Designing a Minibinder for a Ruegeria MaoC Domain Protein

The target, a MaoC domain protein from Ruegeria: MTMYWEDFPAGFRYESDPWEMTGEEIMDFARKWDPQPFHIDPEAAKDGPFGGIIASGWHTLVTAFERWYASGLWAEASMGSPGMTDVKWMVPVRPGDRLRVVATVIDSTASRSRPDRGRITVLSEIYNQDGQKVAEYSGINILRRRP

The starting binder, 94 residues long: MKSFKIIYPLKGKSKIKEVEMSMIPEEGKFYLYVKIHRKDGSKIEYLAKLKSEEEVYDKFRRILEALQKHDKSKDSDDEKLLEKLEKIMEEKPR

Co-folded model of the target and the binder:
Amino acid sequence: MTMYWEDFPAGFRYESDPWEMTGEEIMDFARKWDPQPFHIDPEAAKDGPFGGIIASGWHTLVTAFERWYASGLWAEASMGSPGMTDVKWMVPVRPGDRLRVVATVIDSTASRSRPDRGRITVLSEIYNQDGQKVAEYSGINILRRRP
Amino acid sequence: MKSFKIIYPLKGKSKIKEVEMSMIPEEGKFYLYVKIHRKDGSKIEYLAKLKSEEEVYDKFRRILEALQKHDKSKDSDDEKLLEKLEKIMEEKPR
């Protein structure tokens, strides 16, 4: 199933089901991409600034993006992205936390120079099982218009 | 298919605020739950229990098309939209 630029007005909202951030996944991701001691070493993390293992902030972002993409809503219409802005990490994500993402279209604009496409700006807000916002970011999707 | 929810806002003069659509795979079945929120706070709910992901996406796509067409109309007819949505949700699979 594919939606096009016209199908994403400002105020459109996607809400994922929750997913678990397991300790194994947290450490596996961080060993490859962000090997700070408090992401990969439980003993070092215990004595560190967070009192235990926490997820890399990048891991939180990519798992949230994957849920938005895996919805299948816009994948076929996608023409890529020129960037993201306003990345914030607010609450540590710990082994066993269950996260969910709320993606809200905050701006939707047709391309003036390219009539076959438009762009949406999507605020992604990531929450844990306690309803705390752990992170957020704004991303831009370039989408084909309906043929 | 993973479970997710879409909230589609309606603009302008419509007395419908938004339409909420939840796609839920559970126990070998697939559910489409539709909740229509009116601006006065009242709501209308439909549930379709389907045997395939494809059938859920077909109903979802048809609802989106109806919402978009209604939203493009300046002086749109809410009762026609509600009738259309009801027909889509109550249509039986084969």
């Amino acid at each position: 199933m594919t939606m096009y630029w016209e199908d994403f007005p400002a105020g459109f909202r996607y809400e994922s089901d929750p997913w678990e951030m397991t300790g194994e996944e947290i450490m596996d991701f961080a060993r490859k991409w962000d090997p700070q001691p408090f992401h990969i070493d439980p003993e070092a993390a215990k004595d560190g600034p967070f009192g235990g293992i926490i997820a890399s902030g990048w891991h939180t972002l990519v798992t949230a993006f994957e849920r938005w993409y895996a919805s299948g809503l816009w994948a076929e219409a996608s023409m890529g992205s020129p960037g993201m802005t306003d990345v914030k990490w607010m609450v540590p994500v710990r082994p066993g936390d269950r996260l969910r993402v709320v993606a809200t279209v905050i701006d939707s604009t047709a391309s003036r120079s390219r009539p076959d496409r438009g762009r949406i700006t999507v605020l992604s807000e990531i929450y844990n099982q306690d309803g705390q916002k752990v992170a957020e970011y704004s991303g831009i999707n370039i989408l084909r218009r309906r043929p | 298919m993973k479970s997710f929810k879409i909230i589609y806002p309606l603009k302008g003069k419509s007395k419908i605020k938004e339409v909420e659509m939840s796609m839920i795979p559970e126990e070998g079945k697939f559910y489409l739950y539709v909740k229509i929120h009116r601006k006065d706070g009242s709501k209308i709910e439909y549930l379709a229990k389907l045997k395939s992901e494809e059938e859920v996406y077909d109903k979802f796509r048809r609802i989106l098309e109806a919402l978009q067409k209604h939203d493009k109309s300046k002086d749109s007819d809410d009762e026609k939209l509600l009738e259309k949505l009801e027909k889509i949700m109550e249509e039986k699979p084969r």

The site centred on a target strand, G11 to S16, which paired with the binder's first strand through backbone hydrogen bonds. Target M1, M3, F12, Y14 and L73 offered a largely nonpolar surface to that binder strand and the binder's first helix. Charged target residues bordered it, including E6, D7 and R146 near the helix.

All structures and all verdicts on binding came from computed predictions of the interface, not from measurement. Each variant was made from the working design, the best so far, and compared with it. Residues belong to the binder unless marked as the target's.

1. F4E and Y57E replaced two aromatics: F4 in the first strand lay against target Y14 and L73, and Y57 in the helix against target M1. The variant scored below the starting design and was dropped. E4 hydrogen-bonded to target Y14 but lost target L73, while E57 still touched target M1. Carboxylates probably suited this nonpolar surface poorly, though either mutation could have been responsible.

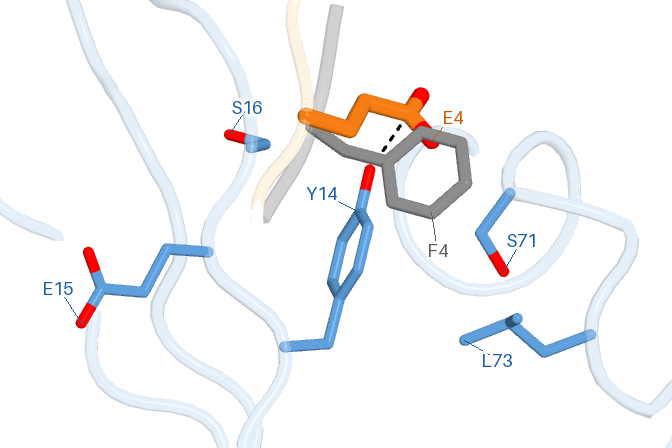
F4E, with the old side chain gray, the new one orange, and target residues including Y14 and L73 blue. Only one of the repeated predictions is pictured each time, with dashes for its possible hydrogen bonds; a bond that most other predictions lack is treated as absent in the text.

2. I7L and P9V altered the first strand, where I7 touched target R13 and E15, and P9 met target P9, G11 and F12. This pair underperformed severely in silico and was discarded. No reliable pose emerged, so contacts could not explain the loss. Removing proline's backbone constraint was one possible cause.

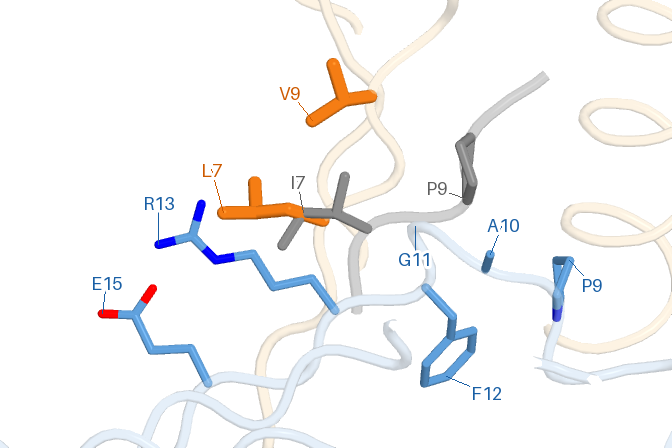
I7L and P9V beside target P9, G11, F12, R13 and E15.

3. K5W changed a strand residue that paired with the backbone of target E15 and rested against it. The variant fell far below the working design and was rejected. Its placement on the target was uncertain, but the bulky indole may have hindered strand pairing.

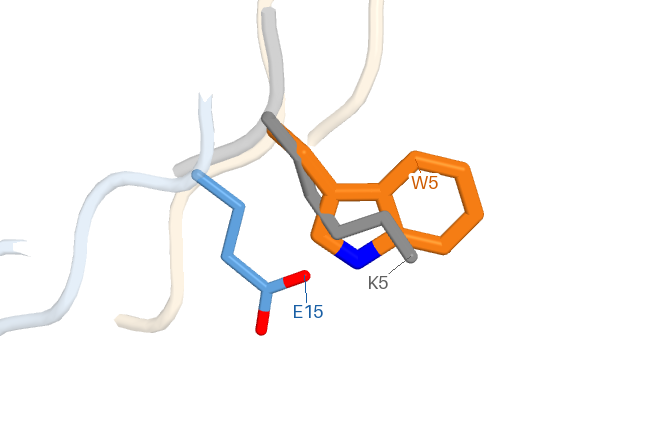
K5W beside target E15.

4. R61L replaced a helix arginine that only grazed target M1. It outperformed the starting sequence in silico and became the working design. L61 settled against target M1, suggesting that a nonpolar side chain made a better neighbour for methionine than a charged one.

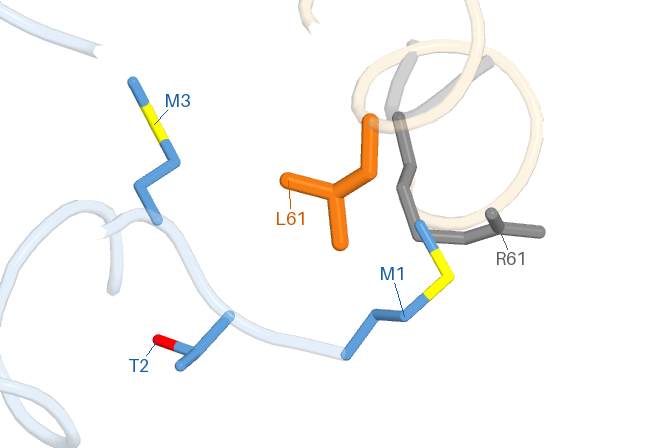
R61L with target M1, T2 and M3.

5. S3T added a methyl group to a loop residue that touched target D17 and bonded to its backbone. The variant scored level with the working design and was not kept. T3 preserved the bond, as expected for a main-chain interaction, although F4 lost target L73 and binder P9 lost target P9.

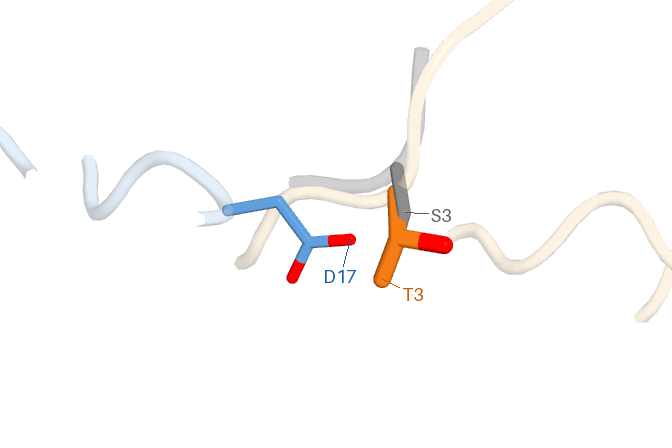
S3T next to target D17.

6. K2R and Q68K came together. K2 formed a salt bridge with target E66 and lay against target R67, while Q68 in the helix touched target E6 and hydrogen-bonded to target R146. The variant scored above the working design and replaced it. R2 repeated the lysine's contacts, whereas K68 gained a salt bridge to target D7, despite the nearby positive charge of target R146. That bridge may have helped, but neither mutation was tested alone.

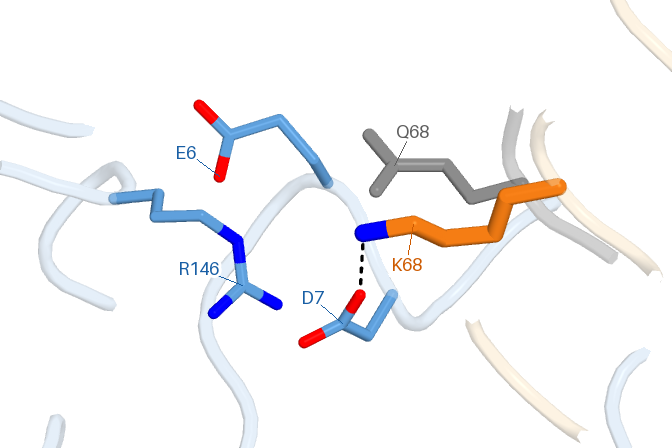
Q68K among target E6, D7 and R146.

7. I7T and L64I changed the strand residue lying across target R13 and E15 and a helix residue touching target M3 and D7. Together they outperformed the working design in silico, and both were carried forward. T7 kept its backbone pairing and added a hydrogen bond to target R13, K5 gained a salt bridge to target E15, and I64 retained the leucine's partners. A small polar residue plausibly suited this charged stretch, although I64 may also have contributed.

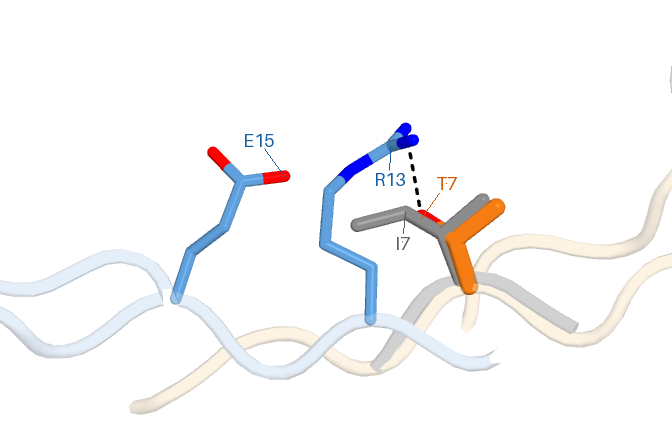
I7T beside target R13 and E15.

8. R2Q and Y57W replaced the arginine paired with target E66 and the tyrosine on target M1. The result was a near tie, and the working design stood. Q2 lost the salt bridge, W57 shifted to target G72 and L73, and S3 exchanged its backbone pairing with target D17 for another hydrogen bond. Either the bridge mattered little or the new packing offset its loss.

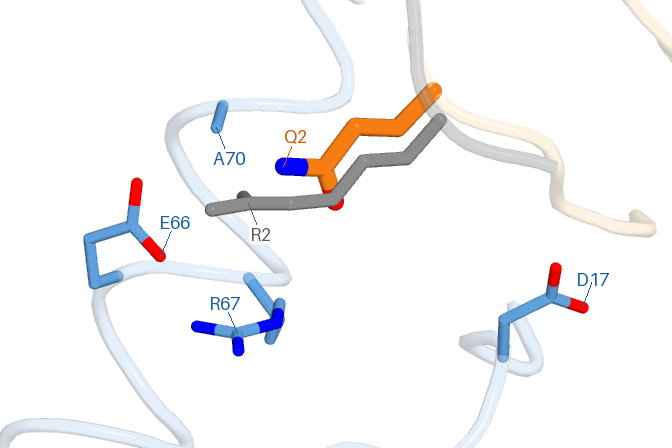
R2Q with target D17, E66, R67 and A70.

9. F4L exchanged the ring that now contacted target Y14, S71 and L73. Scoring about the same as the working design, it was not adopted. L4 kept only target Y14, and E18 in the second strand gained a salt bridge to target R13. A smaller hydrophobic side chain apparently sufficed here.

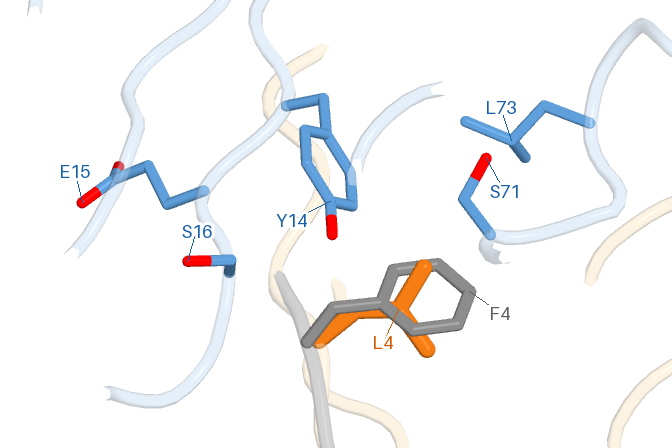
F4L near target Y14, S71 and L73.

10. R2K, P9Y and L61W altered the residues meeting target E66 and R67, target P9 and G11, and target M1, respectively. The variant scored far below the working design and was dropped. It gave no dependable pose to interpret. Since lysine had served at position 2 before, the two large aromatics were the likelier cause.

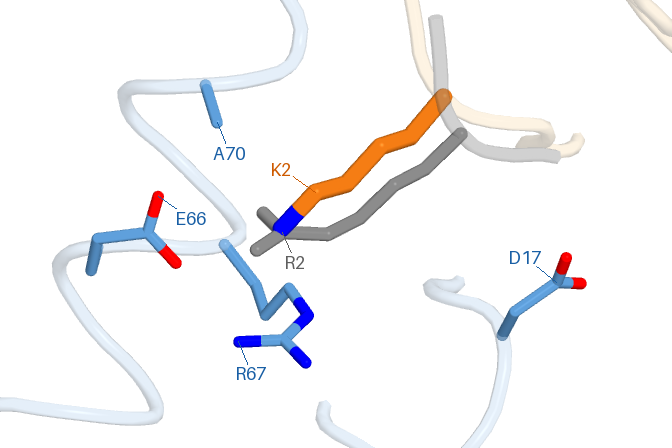
R2K near target D17, E66, R67 and A70.

11. I6S and Y8N changed strand residues that shared target F12, with I6 also reaching target Y14 and L73, and Y8 target P9. In silico the pair underperformed by a wide margin and was set aside. The complex could not be modelled with confidence. Small polar side chains probably failed to cover the hydrophobic patch.

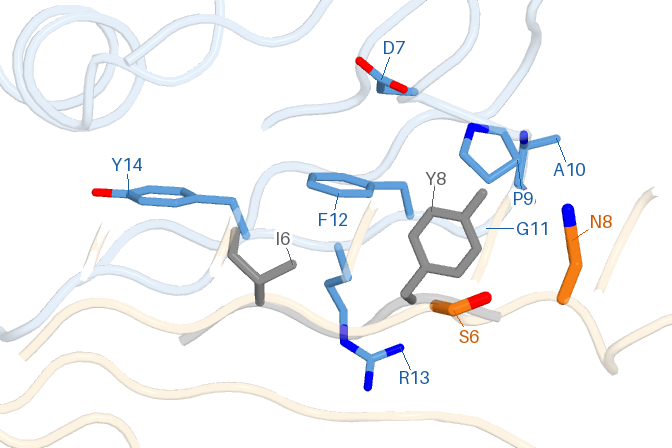
I6S and Y8N, overlaid on the earlier design's pose, with target P9, F12 and Y14.

12. Y8F, Y57F and F60Y removed or added ring hydroxyls. Y8 touched target P9 and F12, Y57 target M1, and F60 target M1, M3 and L73. The combination scored below the working design, which was retained. F8 and F57 kept their partners, but Y60 lost target M1 and I64 lost target M3. A hydroxyl at position 60 may have disturbed the helix's packing, though its effect was not isolated.

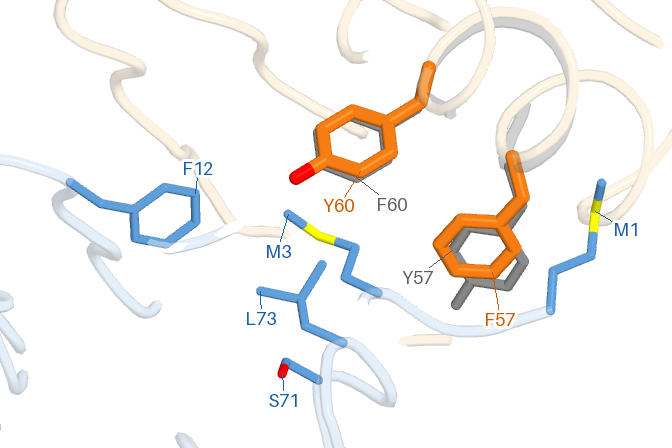
F60Y and Y57F with target M1, M3 and L73.

13. P9I and E65Q replaced the proline against target P9 and G11 and a helix glutamate close to the like charge of target D7. The variant underperformed heavily in silico and was rejected. Both new residues made only glancing contact, and F4 and I6 lost target L73, although Y57 gained it. Losing the proline's fit probably outweighed any relief of repulsion.

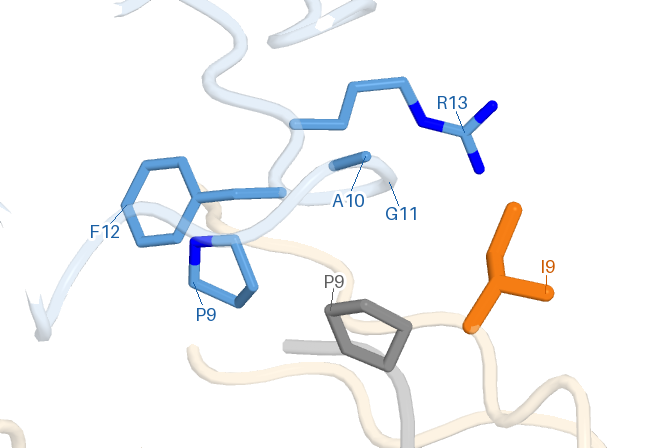
P9I beside target P9, G11 and F12.

14. I6V and K68A shortened the side chain on target F12, Y14 and L73 and the one bridging to target D7. This variant scored on a par with the working design and was not retained. V6 held only target F12 and A68 lost the bridge, while Y57 bonded to the backbone of target S71 and L61 reached target T2. These gains may have compensated, or the lost contacts may have been worth little.

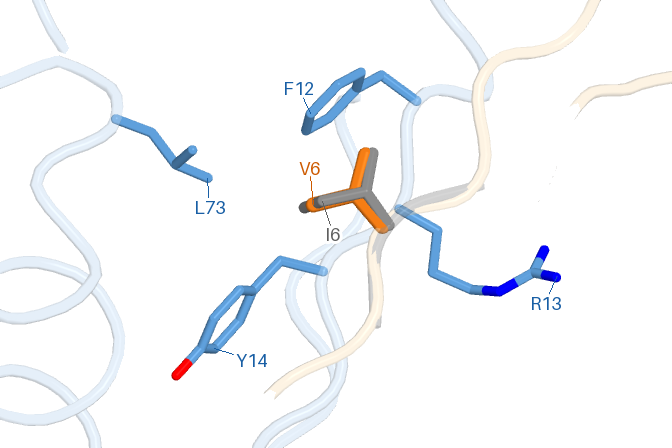
I6V with target F12, Y14 and L73.

15. P9N and E65Y again changed the proline on target P9 and G11 and the glutamate near target D7. The pair scored far below the working design and was discarded. N9 hydrogen-bonded to the backbone of target G11 and Y65 to target R146, but Y8 lost target F12 and I64 lost target M3 and D7. The new polar bonds seemingly could not replace that packing.

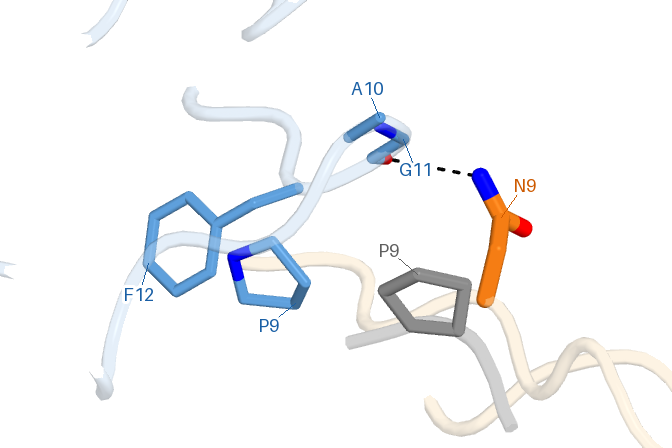
P9N near target P9, A10, G11 and F12.

16. K5V and E18A removed the lysine bridging to target E15 and a glutamate that brushed target R13. Performance in silico was essentially unchanged, so the working design stayed. V5 maintained the backbone pairing without the salt bridge, and A18 made no lasting contact. Position 5 appeared to need its main chain more than its charge.

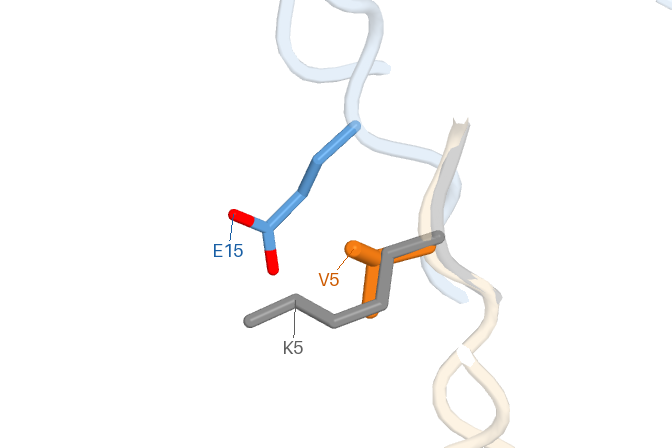
K5V next to target E15.

17. I6V, Y57I and K68R changed the residues on target F12, Y14 and L73, on target M1, and on target E6 and D7, respectively. The variant outperformed the working design in silico and succeeded it. V6 kept target F12 and L73, I57 kept target M1, and R68 lay against target D7 while preserving the salt bridge. L61 also reached target M3. Closer seating of the helix was a plausible reason, but no single mutation could be credited.

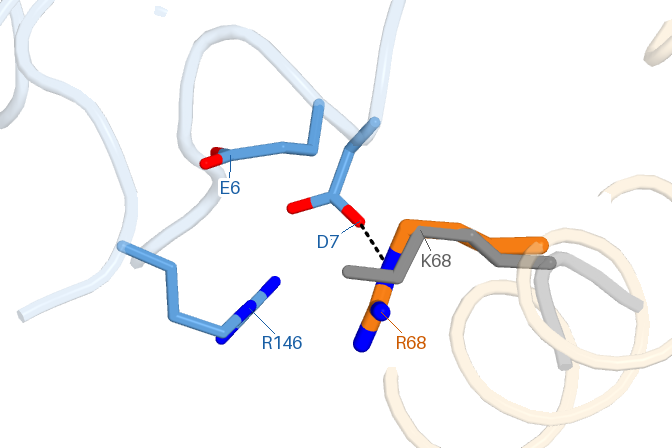
K68R among target E6, D7 and R146.

That variant was the best overall, scoring far above the start with a confidently predicted interface. Relative to the start, it carried K2R, I6V, I7T, Y57I, R61L, L64I and Q68R.

The final sequence: MRSFKVTYPLKGKSKIKEVEMSMIPEEGKFYLYVKIHRKDGSKIEYLAKLKSEEEVIDKFLRIIEALRKHDKSKDSDDEKLLEKLEKIMEEKPR

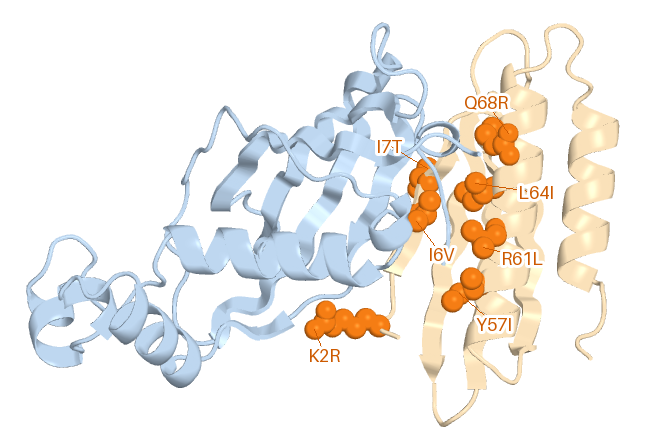
The final complex, with the target pale blue, the binder pale orange, and side chains that differ from the start as orange spheres.

For this target, the predictions favor a binder whose positions 3, 5 and 7 pair with the backbone of target D17, E15 and R13. Hydrophobic or aromatic side chains at 4, 6 and 8 cover target F12, Y14 and L73, with leucine tolerated at 4 and valine at 6. Threonine at 7 and proline at 9 complete the favored strand. On the helix, the predictions favor nonpolar residues at 57, 60, 61 and 64 around target M1 and M3, with the clearest evidence for leucine at 61. Positive residues at 2, 5 and 68 complement target E66, E15 and D7, although each bridge was lost in some variant without net cost.

The predictions disfavor tryptophan at 5. On the less direct evidence of combined mutations, they also disfavor acids at 4 and 57, small polar residues at 6 and 8, tyrosine at 60, and especially replacement of the binder's P9, which accompanied a large loss every time it was tried.